The binder covers a largely hydrophobic surface on a UspA domain-containing protein from Nitrososphaerota, formed mainly by the target's last strand, a neighbouring helix and its amino terminus. The binder, a 69-residue minibinder, pairs its first strand with that target strand and lays its helix alongside. All structures and binding effects described here are computed predictions, not experimental measurements.

Target sequence: MFSNILIAVDGSESASKAFHRSVYLAEKCNSKLDLVHVVQCEVGGDSANTFDVIEELKDKAMKMLEEYRAEAAKNNVPIQIVIMQGDPAKVIIELAKAKSYDLIIMGTRGRSSFKELLIGSVSQKVMHHASCPVMVVR

Starting binder sequence: MKKEIMKVTLDSPDKNGEEQIVFIDFYQDGNLIEAEAWHKGKAFIKDYSYSLDELLAKVLIKIKKEKQQ

Each mutant is made from the best design so far and compared with it, and its edits are carried forward only where stated.

## Position 10

The edit is leucine 10 to valine, at a strand residue that rests against the target's Met135. Computed binding goes down sharply, and no reliable pose emerges. Valine may be too short to fill the space beside the methionine.

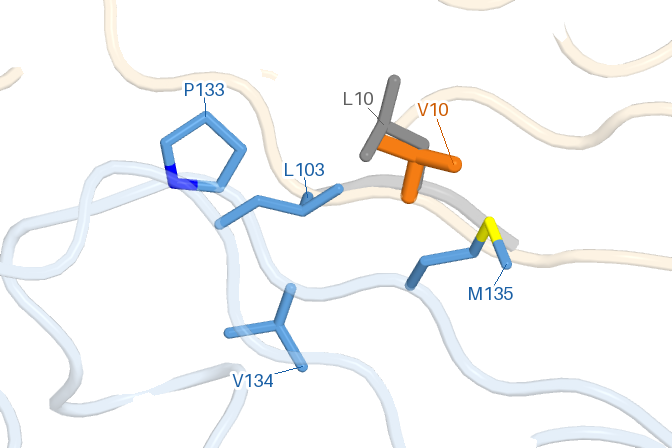
Leucine 10 to valine, with the old side chain gray, the new one orange, and target Leu103, Pro133, Val134 and Met135 blue. In every panel, a dashed line is a polar contact in that particular model; the text goes by what most predictions agree on, which may be fewer bonds.

## Positions 4, 7 and 12

This mutant combines glutamate 4 to leucine, lysine 7 to glutamate and serine 12 to leucine. Glu4 has no stable partner, Lys7 lies against target Arg138 and pairs with its backbone, and Ser12 touches target Pro133. Computed binding holds about level. Glu7 adds a salt bridge to Arg138 and Leu12 stays on Pro133, with no net benefit from the set.

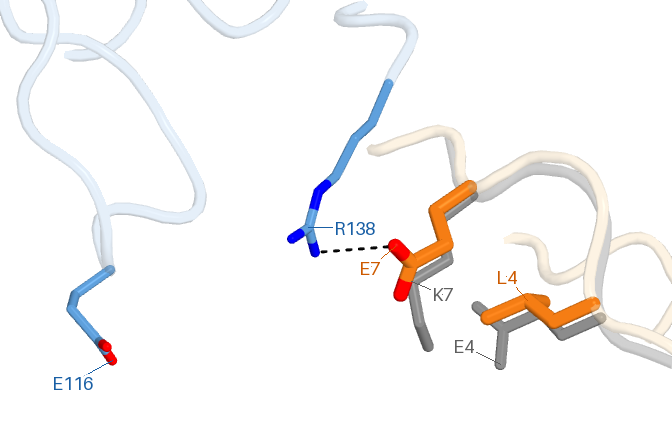
Lysine 7 to glutamate and glutamate 4 to leucine, with target Glu116 and Arg138.

## Positions 9, 53 and 60

Threonine 9 to isoleucine accompanies aspartate 53 to glycine and leucine 60 to tyrosine. On the target, Thr9 contacts Met127 and the Val136 backbone, Asp53 meets Arg21 and Tyr24, and Leu60 touches Phe2, Leu25 and Met135. Computed binding goes far down, leaving the pose uncertain. A lost salt bridge, a helix loosened by glycine or crowding by tyrosine could each contribute.

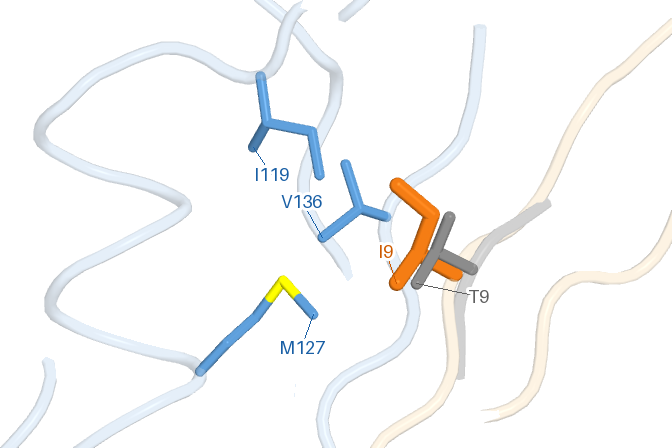
Threonine 9 to isoleucine, with target Ile119, Met127 and Val136.

## Position 52

Leucine 52 to serine alters a helix residue that only grazes the target's Arg21. Computed binding goes down, although serine forms a hydrogen bond to that arginine. The contacts do not explain this; perhaps leucine supports the binder's own fold.

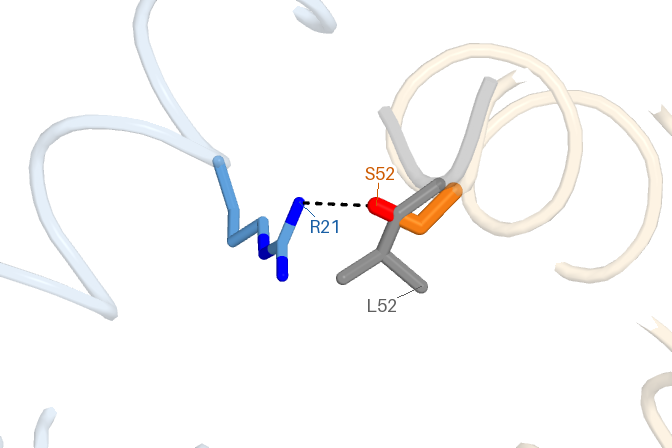
Leucine 52 to serine, beside target Arg21.

## Position 6

Methionine 6 to tryptophan enlarges a strand residue lying against target Arg21 and Val137. Computed binding drops steeply, and the binder cannot be placed with confidence. A rigid indole probably cannot fit where flexible methionine does.

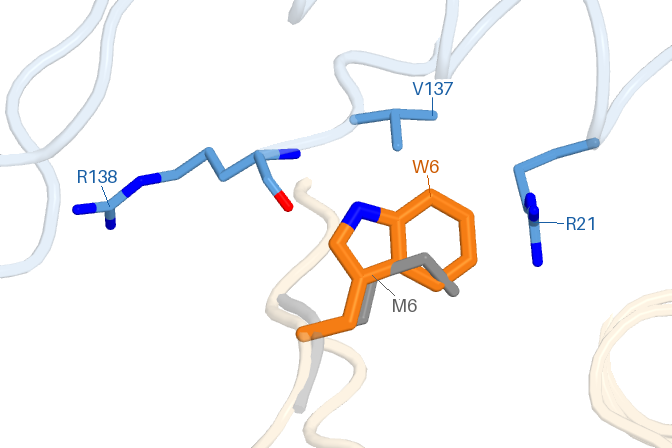
Methionine 6 to tryptophan, overlaid on the earlier pose, with target Arg21, Val137 and Arg138.

## Glutamate at 53

Aspartate 53 to glutamate lengthens the helix side chain that forms a salt bridge with target Arg21 and touches Tyr24. The result is a large fall in computed binding, without a dependable pose. Since the charge is preserved, side-chain geometry appears to matter.

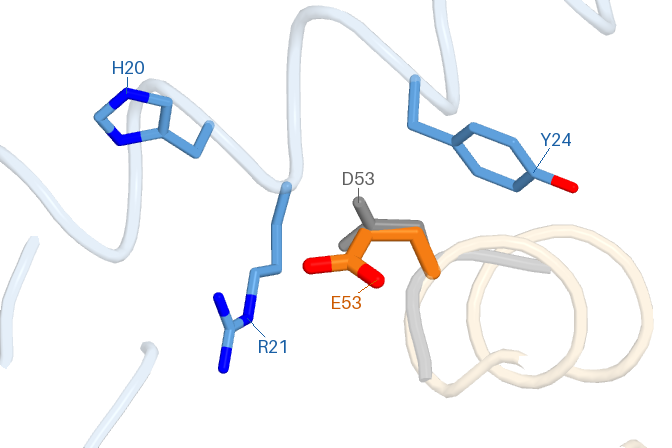
Aspartate 53 to glutamate, with target His20, Arg21 and Tyr24.

## Tyrosine at 53

Aspartate 53 to tyrosine puts an aromatic ring at the same site by target Arg21 and Tyr24. Computed binding again goes far down, and the pose is unresolved. Both replacements suggest that this site prefers a short acidic side chain.

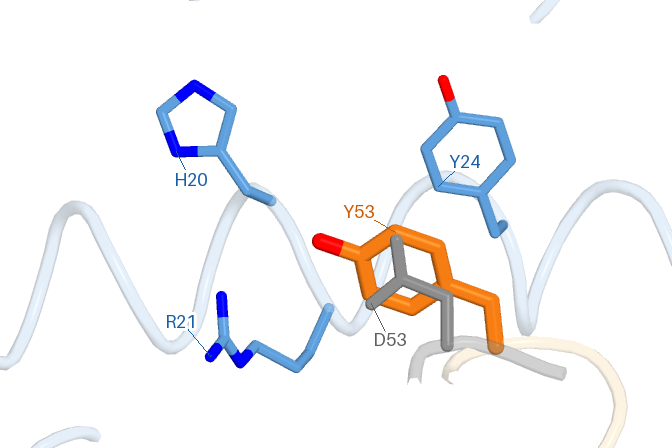
Aspartate 53 to tyrosine, with target His20, Arg21 and Tyr24.

## Position 60

Leucine 60 to glutamate changes the helix residue nestled among target Phe2, Leu25 and Met135. Computed binding goes down heavily, with no convincing placement. The likely cost is burying a charge among hydrophobic groups that cannot replace the water around it.

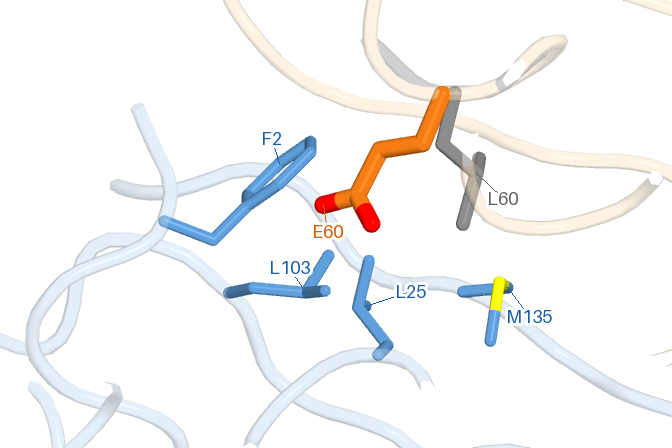
Leucine 60 to glutamate, overlaid on the earlier pose, with target Phe2, Leu25, Leu103 and Met135.

## Isoleucine at 12

Serine 12 to isoleucine replaces a small polar neighbour of target Pro133. Computed binding is essentially unchanged. Isoleucine touches the same proline, and binder Lys64 gains a hydrogen bond to the target's Met1 backbone. Extra hydrophobic bulk here seems to add little.

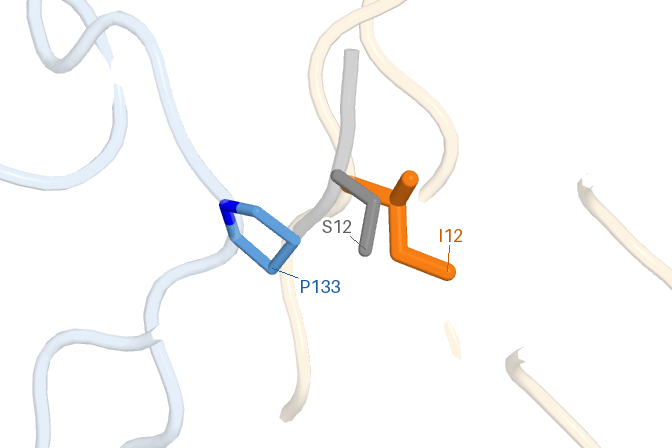
Serine 12 to isoleucine, beside target Pro133.

## Aspartate at 52

Leucine 52 to aspartate places an acid where leucine brushes target Arg21. Computed binding falls. Asp52 forms a salt bridge with the arginine, while binder Pro13 loses contact with target Pro133. As with serine, a polar contact apparently fails to replace what leucine provides.

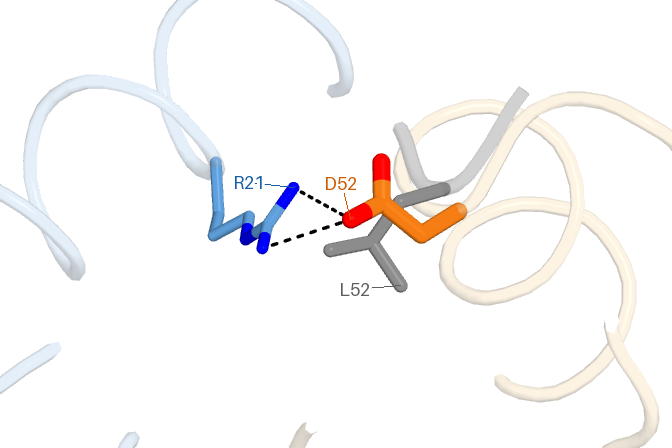
Leucine 52 to aspartate, beside target Arg21.

## Position 11

Aspartate 11 to threonine changes a strand residue that touches target Met127 and pairs with the Val134 backbone. Computed binding goes up, and this becomes the best design so far. Thr11 keeps both contacts and adds a hydrogen bond to the Met127 backbone, while binder Val8 reaches target Val137. Removing a charge beside methionine may help, as may threonine's preference for strands.

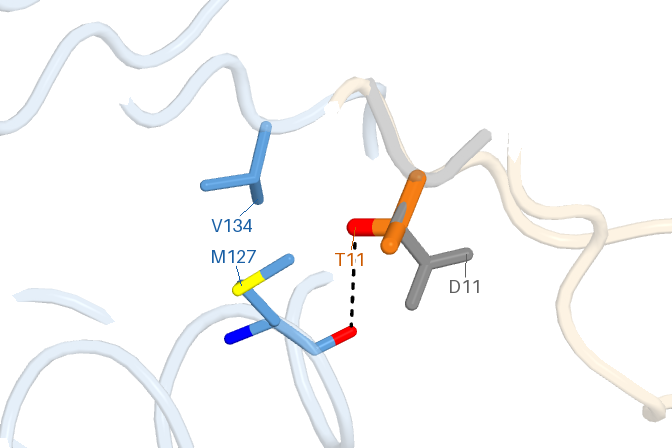
Aspartate 11 to threonine, with target Met127 and Val134.

## Position 10 beside Thr11

Leucine 10 to valine, at the contact with target Met135, is now made with Thr11 present. Once more, computed binding goes down sharply. Valine still touches Met135, but binder Pro13 parts from target Pro133, suggesting that leucine's longer shape helps seat this stretch of strand.

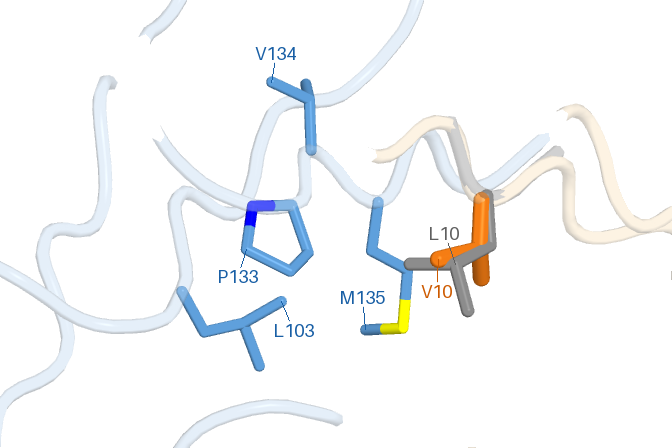
Leucine 10 to valine, with target Leu103, Pro133, Val134 and Met135.

## Position 54

Glutamate 54 to valine removes a charge from a helix residue leaning on target Tyr24. Computed binding stays about the same. Valine keeps that contact, so the acid seems dispensable. Binder Thr11 loses its hydrogen bond to target Met127, hinting that this bond matters little.

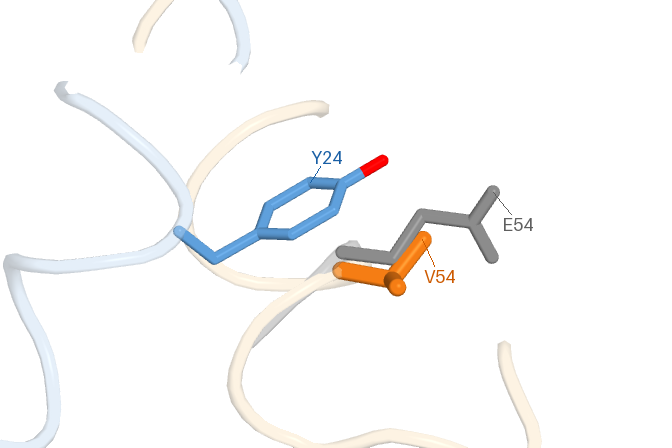
Glutamate 54 to valine, beside target Tyr24.

## Position 57

Alanine 57 to leucine extends a small helix residue that touches target Tyr24. Computed binding goes up greatly, and the edit is carried forward. Leu57 spans target Tyr24, Leu25 and Lys28, probably filling space that alanine leaves empty. Binder Asp53 also settles against target Arg21, while binder Val8, Glu54 and Lys64 lose contact with target Val137, Tyr24 and Phe2, respectively.

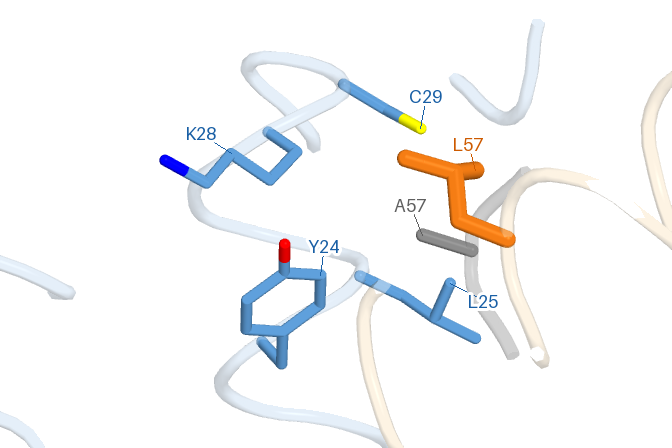
Alanine 57 to leucine, with target Tyr24, Leu25, Lys28 and Cys29.

## Positions 12, 64 and 67

Serine 12 to leucine comes with lysine 64 to phenylalanine and lysine 67 to isoleucine. Ser12 now only skims target Pro133, Lys64 touches target Met1, and Lys67 has no lasting contact. Computed binding rises, and all three edits are kept. Leu12 rests on Pro133, Phe64 meets target Met1, Phe2 and Pro133, and Ile67 stays clear. Binder Pro13 loses target Ser131 and Cys132, and binder Glu19 loses a hydrogen bond to target His128. An aromatic ring plausibly suits this hydrophobic corner, but its contribution is not isolated.

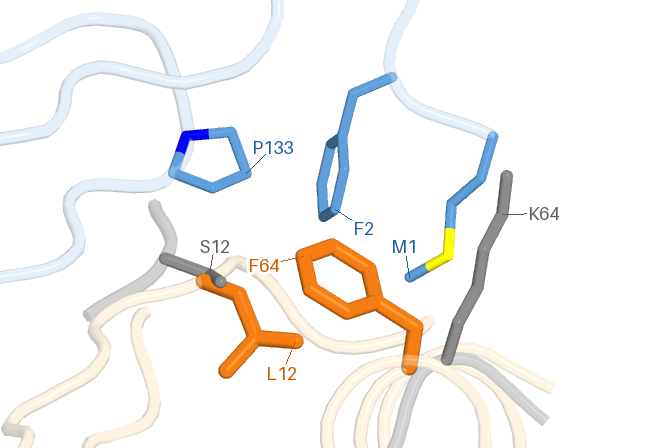
Lysine 64 to phenylalanine and serine 12 to leucine, with target Met1, Phe2 and Pro133.

## Positions 11, 19 and 37

This mutant carries threonine 11 to alanine, glutamate 19 to lysine and alanine 37 to valine. Thr11 contacts target Met127 and Val134, Glu19 lightly touches Met127, and Ala37 lies off the interface. Computed binding shows no clear change. Ala11 retains both contacts, Lys19 hydrogen-bonds to the target backbone at Met127, His128 and Ala130, and Val37 remains apart. The edits may each be neutral or may offset one another.

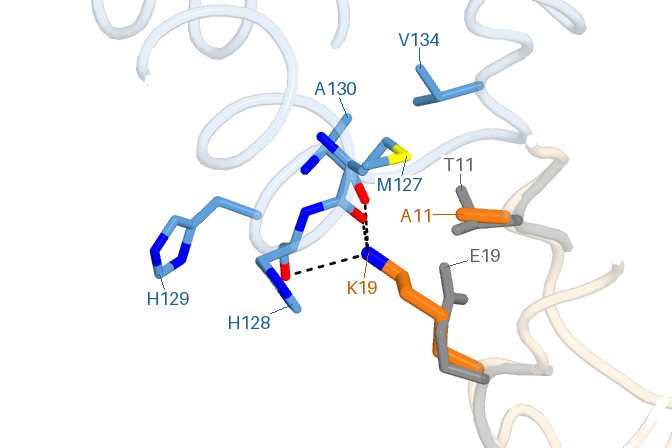
Threonine 11 to alanine and glutamate 19 to lysine, with target Met127, His128, Ala130 and Val134.

## Position 7

Lysine 7 to glutamate, now alone, reverses a positive charge lying against target Arg138. Computed binding hardly moves. A salt bridge replaces the like-charge pairing and the backbone hydrogen bond persists; water may screen these charges enough to make their sign unimportant.

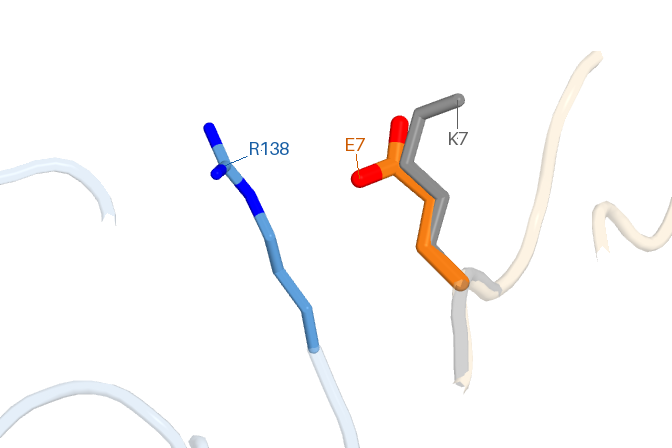
Lysine 7 to glutamate, beside target Arg138.

## Proline at 12

Leucine 12 to proline alters the contact with target Pro133 near the end of the binder's strand. Computed binding remains similar. Pro12 has no consistent target contact, while binder Thr11 gains a hydrogen bond to the target's Val134 backbone. Leucine's packing here therefore appears expendable.

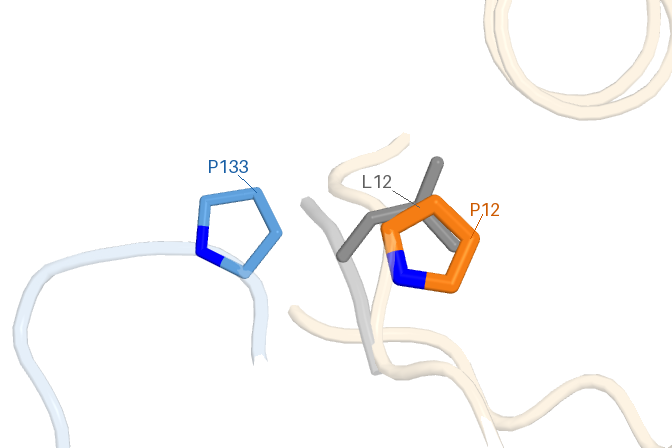
Leucine 12 to proline, near target Pro133.

## Position 63

Isoleucine 63 to valine trims a helix residue with no regular target contact. There is no appreciable change in computed binding. Valine also stays off the target, which probably explains the tolerance.

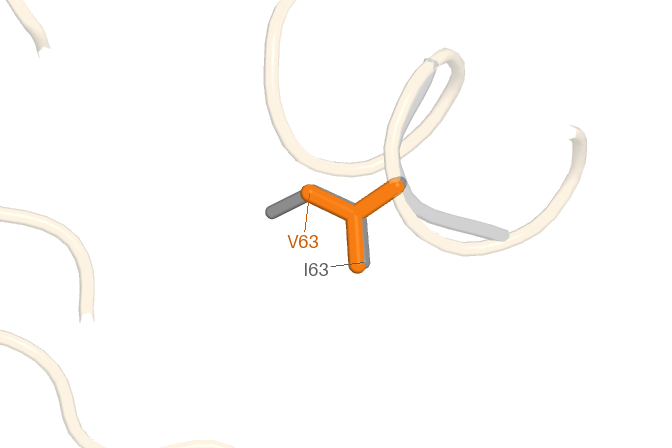
Isoleucine 63 to valine, with no target residue near enough to draw.

## What the predictions favor

The best design overall carries Thr11, Leu12, Leu57, Phe64 and Ile67. Its computed binding is far above that of the start, and its interface is predicted with confidence.

Final binder sequence: MKKEIMKVTLTLPDKNGEEQIVFIDFYQDGNLIEAEAWHKGKAFIKDYSYSLDELLLKVLIKIFKEIQQ

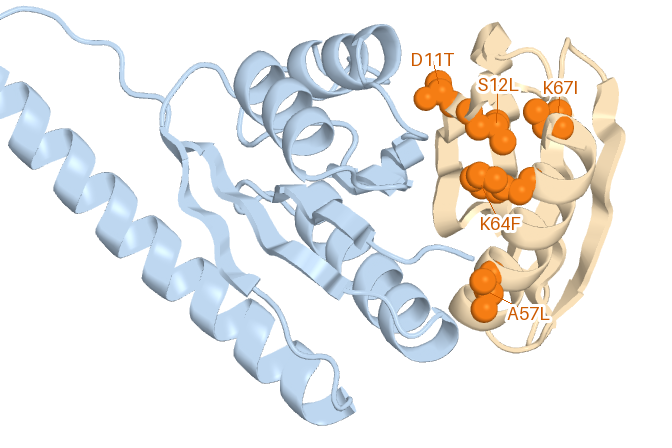
The final complex, with the target pale blue, the binder pale orange and side chains that differ from the start as orange spheres.

Along the binder's strand, the predictions favor backbone pairing of positions 7, 9 and 11 with target Arg138, Val136 and Val134. They prefer flexible methionine at 6, leucine at 10 against target Met135, and threonine over aspartate at 11. On the binder's helix, they favor short, acidic Asp53 at target Arg21, followed by a hydrophobic face: Leu57 on target Tyr24, Leu25 and Lys28, and Leu56 and Leu60 around target Met135. Phe64 extends this face, although it is tested only alongside other edits.

Binder positions 7, 12, 54 and 63 tolerate the replacements tried, and an added salt bridge is no guarantee of higher computed binding. The predictions argue against tryptophan at 6, shortening Leu10, small polar residues at 52, larger side chains at 53 and a buried charge at 60.